An antibody binding this site on Cas2, a CRISPR-associated endoribonuclease from Desulfovibrio, faced a mixed chemical problem. A helix and the neighbouring strands presented hydrophobic side chains among acids, arginines and exposed backbone. Covering the nonpolar groups meant also taking water away from polar ones, which is costly unless they find new partners.

Target sequence: MDGHYLVLYDIADNRRLARAASIVLDYGVRVQRSVYEVYLTQHTLQVLQCRLAAVIDPEEDGVKIFPLCESCAGRRRACGATLPQASEPLPWTVI

Starting antibody Fv: VH: EVQLVESGGGVVQPGRSLRLSCAASEFTFSDYTMHWVRQAPGKGLEWVALIIHKGNIKYYADSVKGRFTISRDNSKNTLYLQMNSLRAEDTAVYYCAREFFDTESGSFGLDVWGQGTTVTVSS VL: EIVMTQSPAFMSATPGDKVNISCKASQDIDTDLNWYQQKPGEAAIFIIQEVSTVRPGISPRFSGSGYGTDFTLTINNIESEDAAYYFCLQNEALPWTFGGGTKVEIK

Modelled complex:
Amino acid sequence: MDGHYLVLYDIADNRRLARAASIVLDYGVRVQRSVYEVYLTQHTLQVLQCRLAAVIDPEEDGVKIFPLCESCAGRRRACGATLPQASEPLPWTVI
Amino acid sequence: EVQLVESGGGVVQPGRSLRLSCAASEFTFSDYTMHWVRQAPGKGLEWVALIIHKGNIKYYADSVKGRFTISRDNSKNTLYLQMNSLRAEDTAVYYCAREFFDTESGSFGLDVWGQGTTVTVSS
Amino acid sequence: EIVMTQSPAFMSATPGDKVNISCKASQDIDTDLNWYQQKPGEAAIFIIQEVSTVRPGISPRFSGSGYGTDFTLTINNIESEDAAYYFCLQNEALPWTFGGGTKVEIK
């Protein structure tokens, strides 16, 4: 069963940034700079996390993955088309 | 040479349906996100929709959401746009375009465009 | 959505002129801006990538500059084959949006 997720990253190096984007594009669409909507099974979520972990620098880079319900997706508000950041804790991080 | 060729345009009455096709050649179609873009007479360009390489994720402009469906058949190297409940404001030249992603810089673009197919919605 | 305002809508130039086309974003789009050339009845051509990178096969007479909200396409030593419509495109956020276009004529 596919889940809907929002992937956000802040990557300090341009080459790592391009490699991270290339990985996430296999699973979803870039909705704005460093922000992606992806649809994943539990298995492909684990694969995505492993692939991202292999290319980021854990001391300089951050990746956050948020589950996104259908009602939450329909309530998105933006100043300049940016989805507001969720404030609730999430169980997912890049190791 | 990489090419995109649109077809299926024509003159239709409001409320009717039309299906556009875009035939791709000389590149691996199944590797690319594809877009539809339209241009109304005397107006600027408007982005319409995208579909990712696998075909499972689609995104639409608000002006067409619920009426248009983008789809692809990777075995036939063809992109489609099903246009239902057509309105006069849908009158435009419709272009298909290939998404470009630069693996060195991380930047995006539309690097290959077709010549377009004309849709006219009038009574 | 991000509104792209392009100016002028129309200009006439003499061969050899330097021409500037402006594109202004309604909000900060960093460097997520591309330029396109389109001649009547033809497919659009991707000429400038990410503000300033000239695409392969495009004349070095074309250049671009800008950041954030203000962007410029420059055509140096303009030639008759440069007569076309020129569009900017922002890809910072969906929906991607275009400038209104600039028609360039050569006298």

Every structure and binding effect described here was predicted by computation, and none was measured. The prefixes H: and L: mark the antibody's heavy and light chains, target residues carry no prefix, and numbering is sequential along each chain. Each step began from the best design so far, called the parent.

## Step 1: CDR-H2 and CDR-L3

Together, H:K54R, H:N56T and L:E92D were predicted to be strongly beneficial. H:Arg54 kept the lysine's hydrogen bond to the Asp26 backbone and also lay against Tyr27, while H:Thr56 made a new contact with Tyr39. The shorter L:Asp92 retained the backbone hydrogen bond and salt bridge to Arg33 and now also rested against it. Better coverage of the tyrosines may have helped, although no substitution was isolated. This variant became the parent.

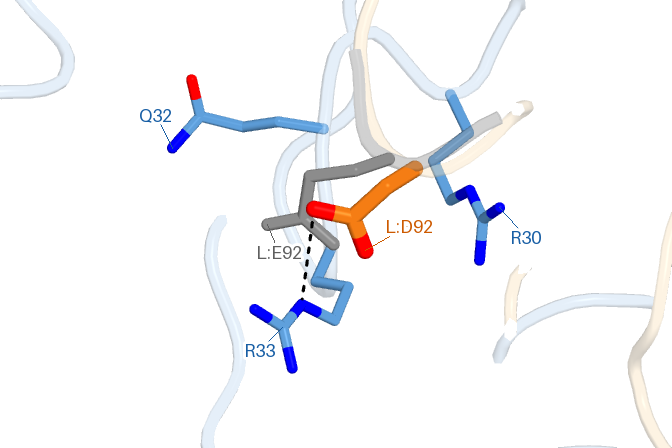
L:E92D beside Arg30, Gln32 and Arg33, with the old side chain gray, the new one orange and target residues blue. Only one of the repeated predictions is pictured each time, with dashes for its possible hydrogen bonds; the text counts only contacts that most of the models share.

## Step 2: Three hydrophobic positions

The combination of H:I57V, H:F101W and L:L94R was expected to reduce affinity sharply. In the parent, H:Ile57 touched Glu37 and Val38, H:Phe101 covered the helix at Ala21, Ser22 and Leu25, and L:Leu94 met Val31. The variant could not be placed reliably, so crowding at the helix or a charge beside Val31 remained conjectures.

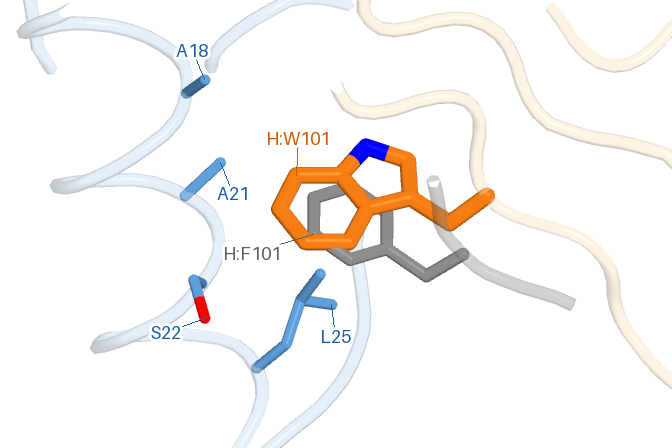
H:F101W with Ala18, Ala21, Ser22 and Leu25.

## Step 3: Redistributing charge

H:R54Q, H:Y59E and L:D92W were predicted to be highly deleterious. No dependable structure emerged. In the parent, H:Tyr59 had covered Val29 and Val31 and hydrogen-bonded to Glu37, which a glutamate might repel. Tryptophan also lacked the charge with which L:Asp92 had paired with Arg33.

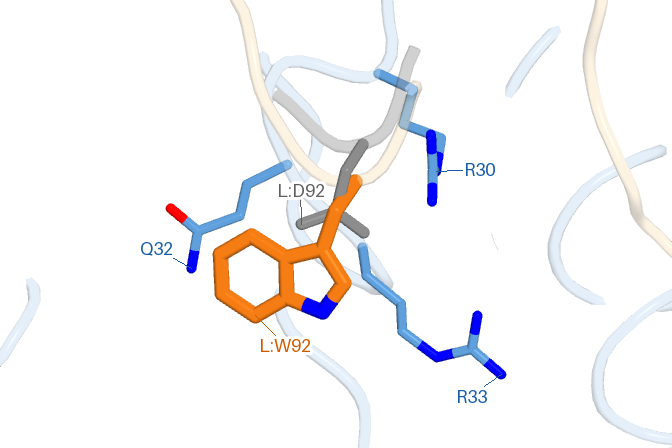
L:D92W near Arg30, Gln32 and Arg33.

## Step 4: A glycine, a hydroxyl and an amide

Introducing H:R54G, H:F108Y and L:D28N was expected to hurt. H:Gly54 gave up the contacts with Asp26 and Tyr27, and L:Asn28 lost a backbone hydrogen bond to Arg33. H:Tyr108 still lay against Leu25 and Arg30, so the other losses seemed the likelier cause, though a cost from its hydroxyl could not be excluded.

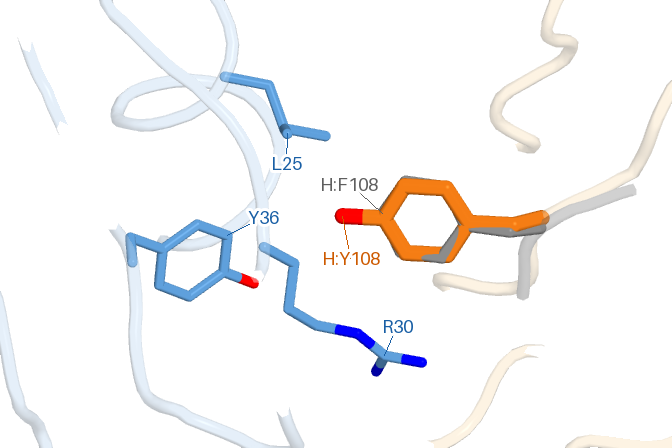
H:F108Y among Leu25, Arg30 and Tyr36.

## Step 5: Asparagine at H:52

On its own, H:I52N was expected to enhance affinity, and it was carried forward. Isoleucine had touched Gly28 and Val29, whereas asparagine touched only Val29, and H:Ile57 now reached both. A smaller, polar residue may have let the loop settle differently. The contacts explained the gain poorly, since polar interactions with Asp26, Arg30 and Arg33 were lost elsewhere.

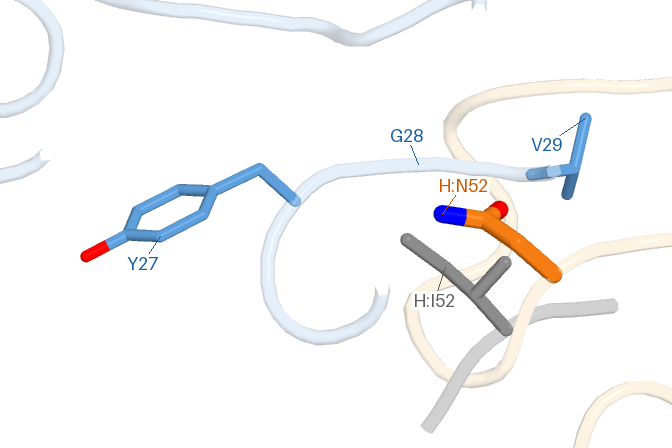
H:I52N next to Tyr27, Gly28 and Val29.

## Step 6: CDR-H1, CDR-H2 and CDR-L3

A large reduction in affinity was predicted for H:T33E, H:R54L and L:L94W. In the parent, H:Thr33 only grazed Val29 and H:Arg54 only grazed Asp26, while L:Leu94 held Val31 through both backbone and side chain. An acid beside Val29 or a bulky indole beside Val31 might have fitted poorly, but the modelled complex was too uncertain to tell.

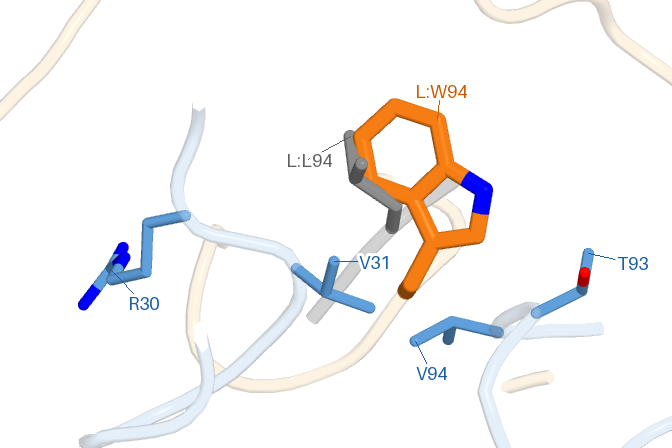
L:L94W laid onto the parent's pose, with target residues Arg30, Val31, Thr93 and Val94.

## Step 7: A base and an acid

The pair H:H53K and L:N91D was predicted to be beneficial. H:Lys53 exchanged histidine's hydrogen bond to the Asp26 backbone for a salt bridge with its side chain, and also leaned on Leu25. L:Asp91 kept its backbone hydrogen bond to Arg30 and turned a side-chain hydrogen bond into a salt bridge. H:Arg54 also regained Asp26 and Tyr27. Matching the target's charges plausibly explained the gain, and both substitutions entered the parent, their separate effects unknown.

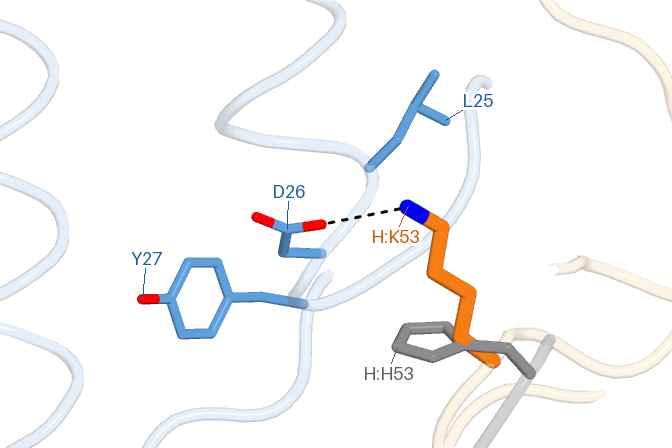
H:H53K beside Leu25, Asp26 and Tyr27.

## Step 8: Tyrosine at H:52

H:N52Y was expected to reduce affinity. Where asparagine had touched just Gly28, tyrosine hydrogen-bonded to the backbone from Leu25 to Gly28 and pressed against Tyr27, Gly28 and Val29. However, H:Leu50 lost Val29, H:Lys53 lost Leu25 and H:Arg54 lost Tyr27. The large ring apparently made its contacts at its neighbours' expense, a reason to judge a residue together with its loop.

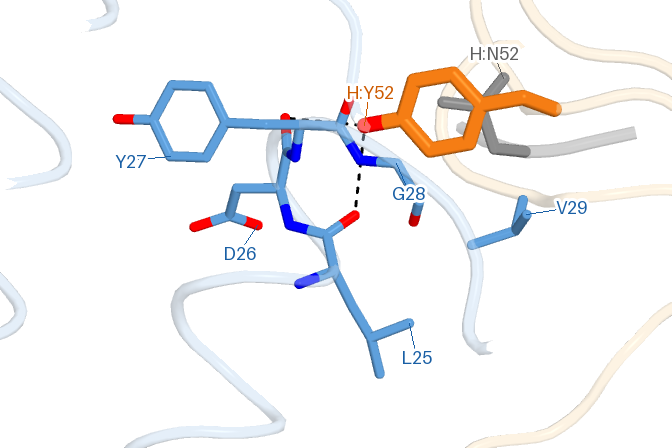
H:N52Y along the target segment from Leu25 to Val29.

## Step 9: Two positions facing the strands

H:I57R with L:L94I was predicted to be strongly deleterious. H:Ile57 had spanned Val29, Glu37, Val38 and Tyr39. Arginine formed a salt bridge with Glu37 and touched His4 and Val38, but left Val29 and Tyr39, and the antibody shifted on the target. L:Ile94 preserved the Val31 contacts. The new charge pair probably could not replace the hydrophobic fit, although altered branching at L:94 may also have mattered.

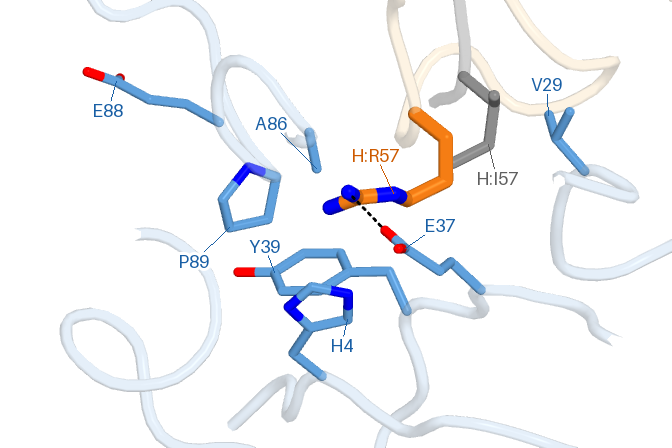
H:I57R with nearby His4, Val29, Glu37 and Tyr39.

## Step 10: Threonine at H:101

The single substitution H:F101T was expected to hurt. Phenylalanine had lain across Ala21, Ser22 and Leu25, whereas threonine scarcely reached Leu25. L:Asp30 gained a salt bridge to Arg33, but this apparently did not make up for uncovering a largely nonpolar helix face.

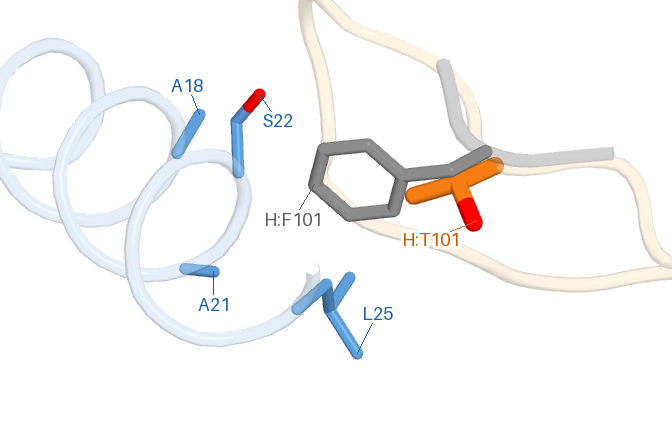
H:F101T opposite Ala18, Ala21, Ser22 and Leu25.

## Step 11: Isoleucine at H:56

H:T56I was predicted to be neutral, and the parent kept threonine. Both side chains rested on Tyr39. Since both are beta-branched, their shared shape may have been sufficient, with no evident need for the hydroxyl.

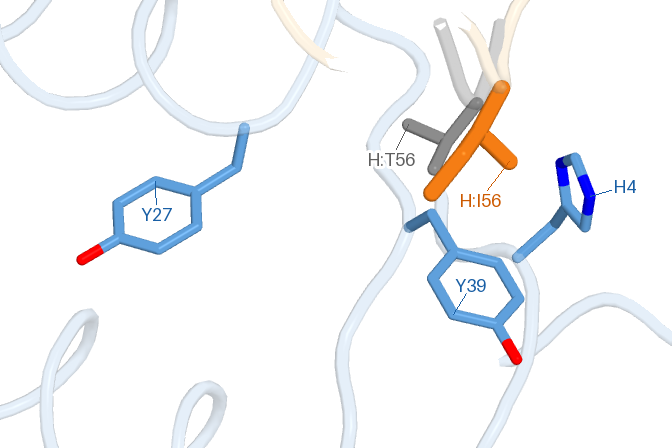
H:T56I near His4, Tyr27 and Tyr39.

## Step 12: Glycine at L:94

L:L94G alone was expected to reduce affinity greatly. The backbone hydrogen bond with Val31 survived, but the side-chain contact vanished, and H:Ile57 also lost Val29 and Tyr39. New salt bridges from L:Asp30 and L:Asp32 to Arg33 did not compensate. Leucine probably both buried Val31 and steadied the wider interface, which a flexible glycine could not do.

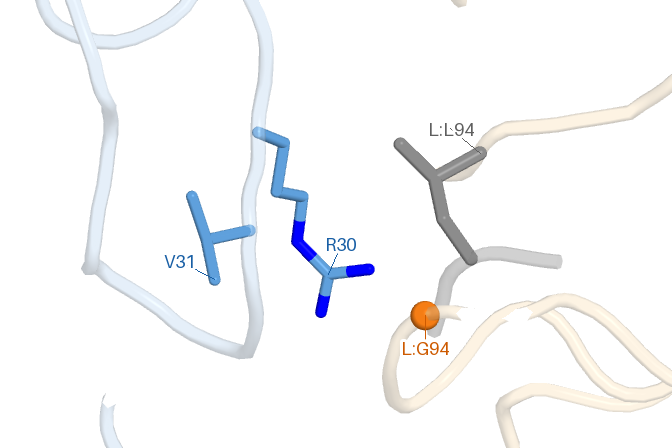
L:L94G beside Arg30 and Val31.

## Step 13: Two tryptophans and a glycine

Taken together, H:R54W, H:I57G and L:D32W were expected to hurt severely. H:Trp54 kept the bond to the Asp26 backbone but left Tyr27, and H:Gly57 retained only a glancing contact with Val29. L:Trp32 settled against Arg30 and Arg33, which aspartate had only brushed, while L:Asp91 lost its salt bridge to Arg30. Added aromatic surface seemingly could not offset these losses.

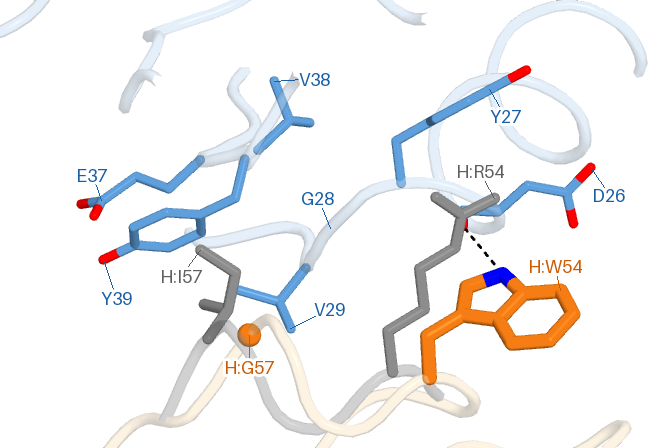
H:I57G and H:R54W with Asp26, Tyr27, Val29, Glu37 and Tyr39.

## Step 14: Polar residues in the heavy chain

H:I57R, H:F101S and H:F108H were predicted to be highly deleterious. The original side chains had covered the strands around Val29, the helix face, and Leu25 and Arg30, respectively. Making all of them polar presumably removed much hydrophobic burial, but no trustworthy arrangement was obtained to confirm it.

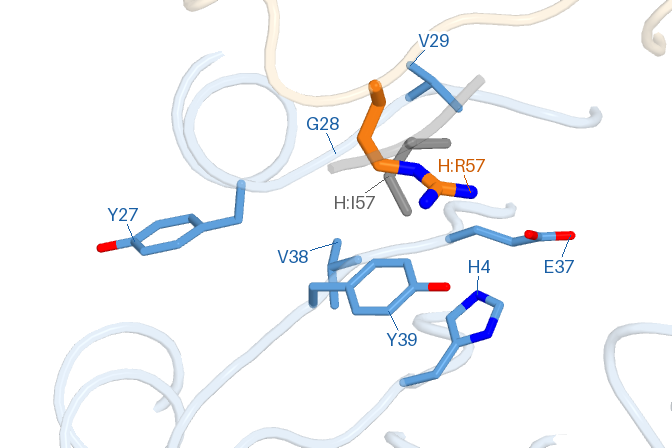
H:I57R near Val29, Glu37, Val38 and Tyr39.

## Step 15: Tyrosine at H:104

Affinity was expected to stay about the same with H:E104Y, which was not retained. Glutamate had only skimmed Ala18. Tyrosine lay against Arg15 and hydrogen-bonded to it, and H:Lys58 and H:Tyr59 picked up Arg76. These peripheral contacts may have returned little more than they cost in lost hydration and mobility.

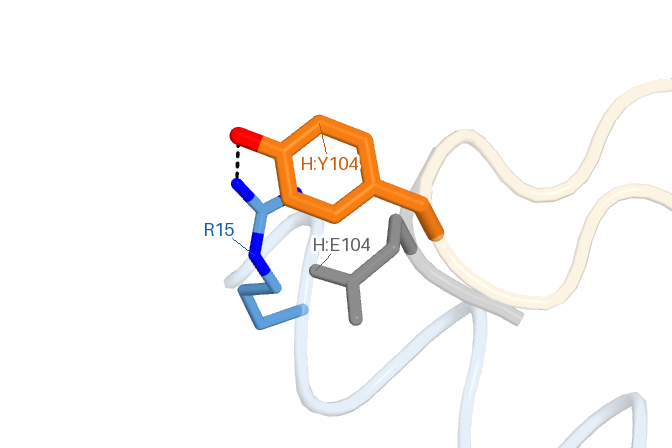
H:E104Y next to Arg15.

## Step 16: Positions H:50, H:53 and L:92

The set H:L50W, H:K53N and L:D92S was expected to reduce affinity steeply. It removed the charges that had paired H:Lys53 with Asp26 and L:Asp92 with Arg33, and put a large ring where H:Leu50 had met Val29. Without a reliable structure, lost attraction could not be distinguished from crowding.

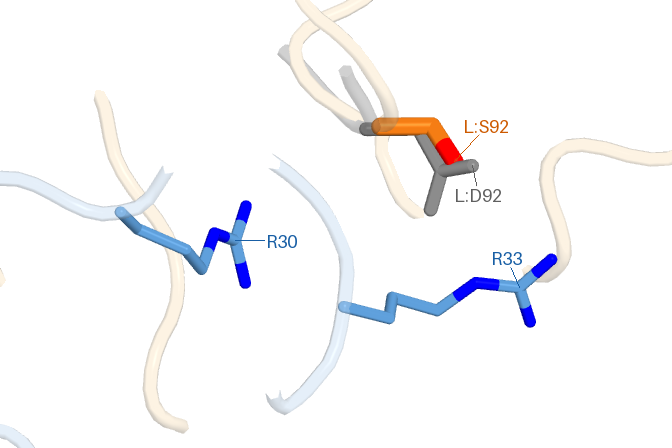
L:D92S laid onto the parent's pose, with Arg30 and Arg33.

## Step 17: Aromatic to aliphatic

A strongly deleterious effect was predicted for H:Y59V with H:F101L. H:Val59 lost tyrosine's contacts with Val31 and Glu37, including the hydrogen bond, and hardly reached Val29. H:Leu101 kept Ala21 and Ser22 but not Leu25. Elsewhere, H:Thr56 left Tyr39 and L:Asp91 lost its salt bridge, although other charge pairs formed. Hydrophobicity without the reach of the rings appeared insufficient.

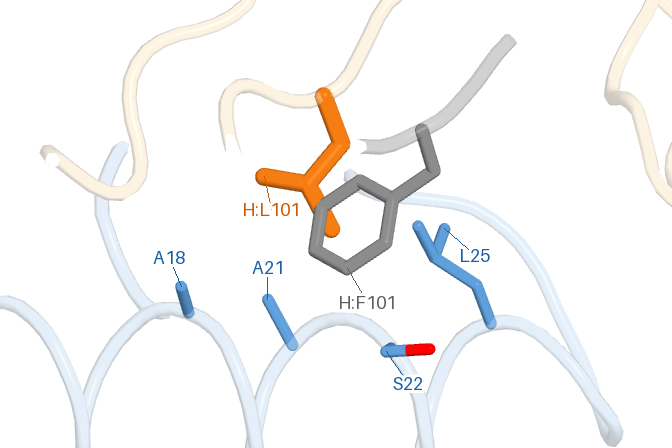
H:F101L facing Ala18, Ala21, Ser22 and Leu25.

## Step 18: CDR-H2 and CDR-H3

Combining H:N52Y, H:S105D and H:F108L was expected to hurt greatly. H:Tyr52 again bonded to the target backbone while its neighbours lost Leu25, Tyr27 and Val29. H:Leu108 kept Arg30 but released Leu25, and H:Asp105, like serine, made only slight contact with Ala18. Uncovering Leu25 may have added to the penalty seen for tyrosine alone.

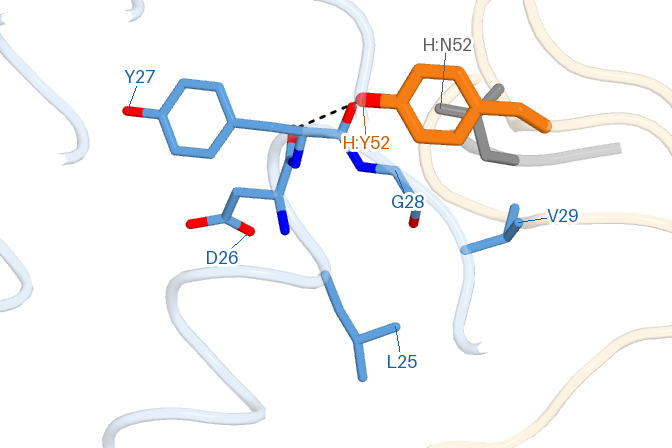
H:N52Y with Leu25, Asp26, Tyr27, Gly28 and Val29.

## What the target wanted

The best design was the parent formed in step 7, which was predicted to bind far better than the start. It carried H:I52N, H:H53K, H:K54R, H:N56T, L:N91D and L:E92D.

Final antibody Fv: VH: EVQLVESGGGVVQPGRSLRLSCAASEFTFSDYTMHWVRQAPGKGLEWVALINKRGTIKYYADSVKGRFTISRDNSKNTLYLQMNSLRAEDTAVYYCAREFFDTESGSFGLDVWGQGTTVTVSS VL: EIVMTQSPAFMSATPGDKVNISCKASQDIDTDLNWYQQKPGEAAIFIIQEVSTVRPGISPRFSGSGYGTDFTLTINNIESEDAAYYFCLQDDALPWTFGGGTKVEIK

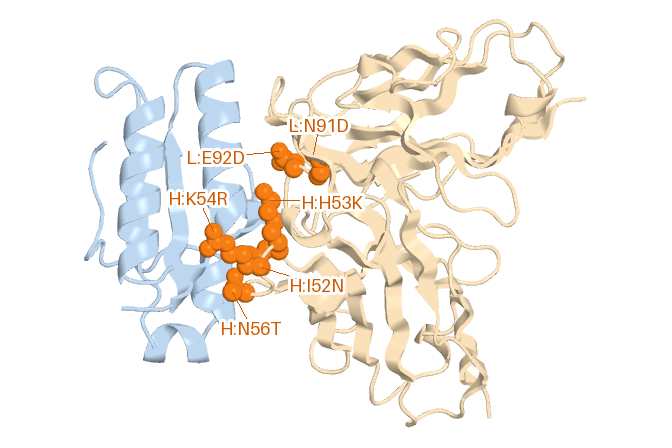
The whole final complex, with the target pale blue, the antibody pale orange and side chains that differ from the start as orange spheres.

The predictions favored hydrophobic side chains fitted to both the helix and the strands. Single substitutions gave the clearest support to L:Leu94 on Val31 and H:Phe101 across Ala21, Ser22 and Leu25. Combined substitutions suggested also keeping H:Ile57 against Val29 and Tyr39, H:Tyr59 against Val31 and Glu37, and H:Phe108 against Leu25 and Arg30.

Around these, the predictions favored complementary charge, with H:Lys53 opposite Asp26, L:Asp91 opposite Arg30 and L:Asp92 opposite Arg33, while H:Arg54 reached Tyr27 and the Asp26 backbone. Each of these arrived with other substitutions, so its individual worth remained uncertain. Backbone hydrogen bonds from CDR-L3 to Arg30, Val31 and Arg33 completed the arrangement. Position H:52 did best with a compact asparagine, H:56 accepted threonine or isoleucine, and H:104 accepted glutamate or tyrosine.

The predictions disfavored a bulky ring at H:52, smaller or charged replacements for the central hydrophobic residues, and combinations that removed the charge pairs. Extra contacts were not expected to help when they came at the cost of covering Leu25, Val29 or Val31.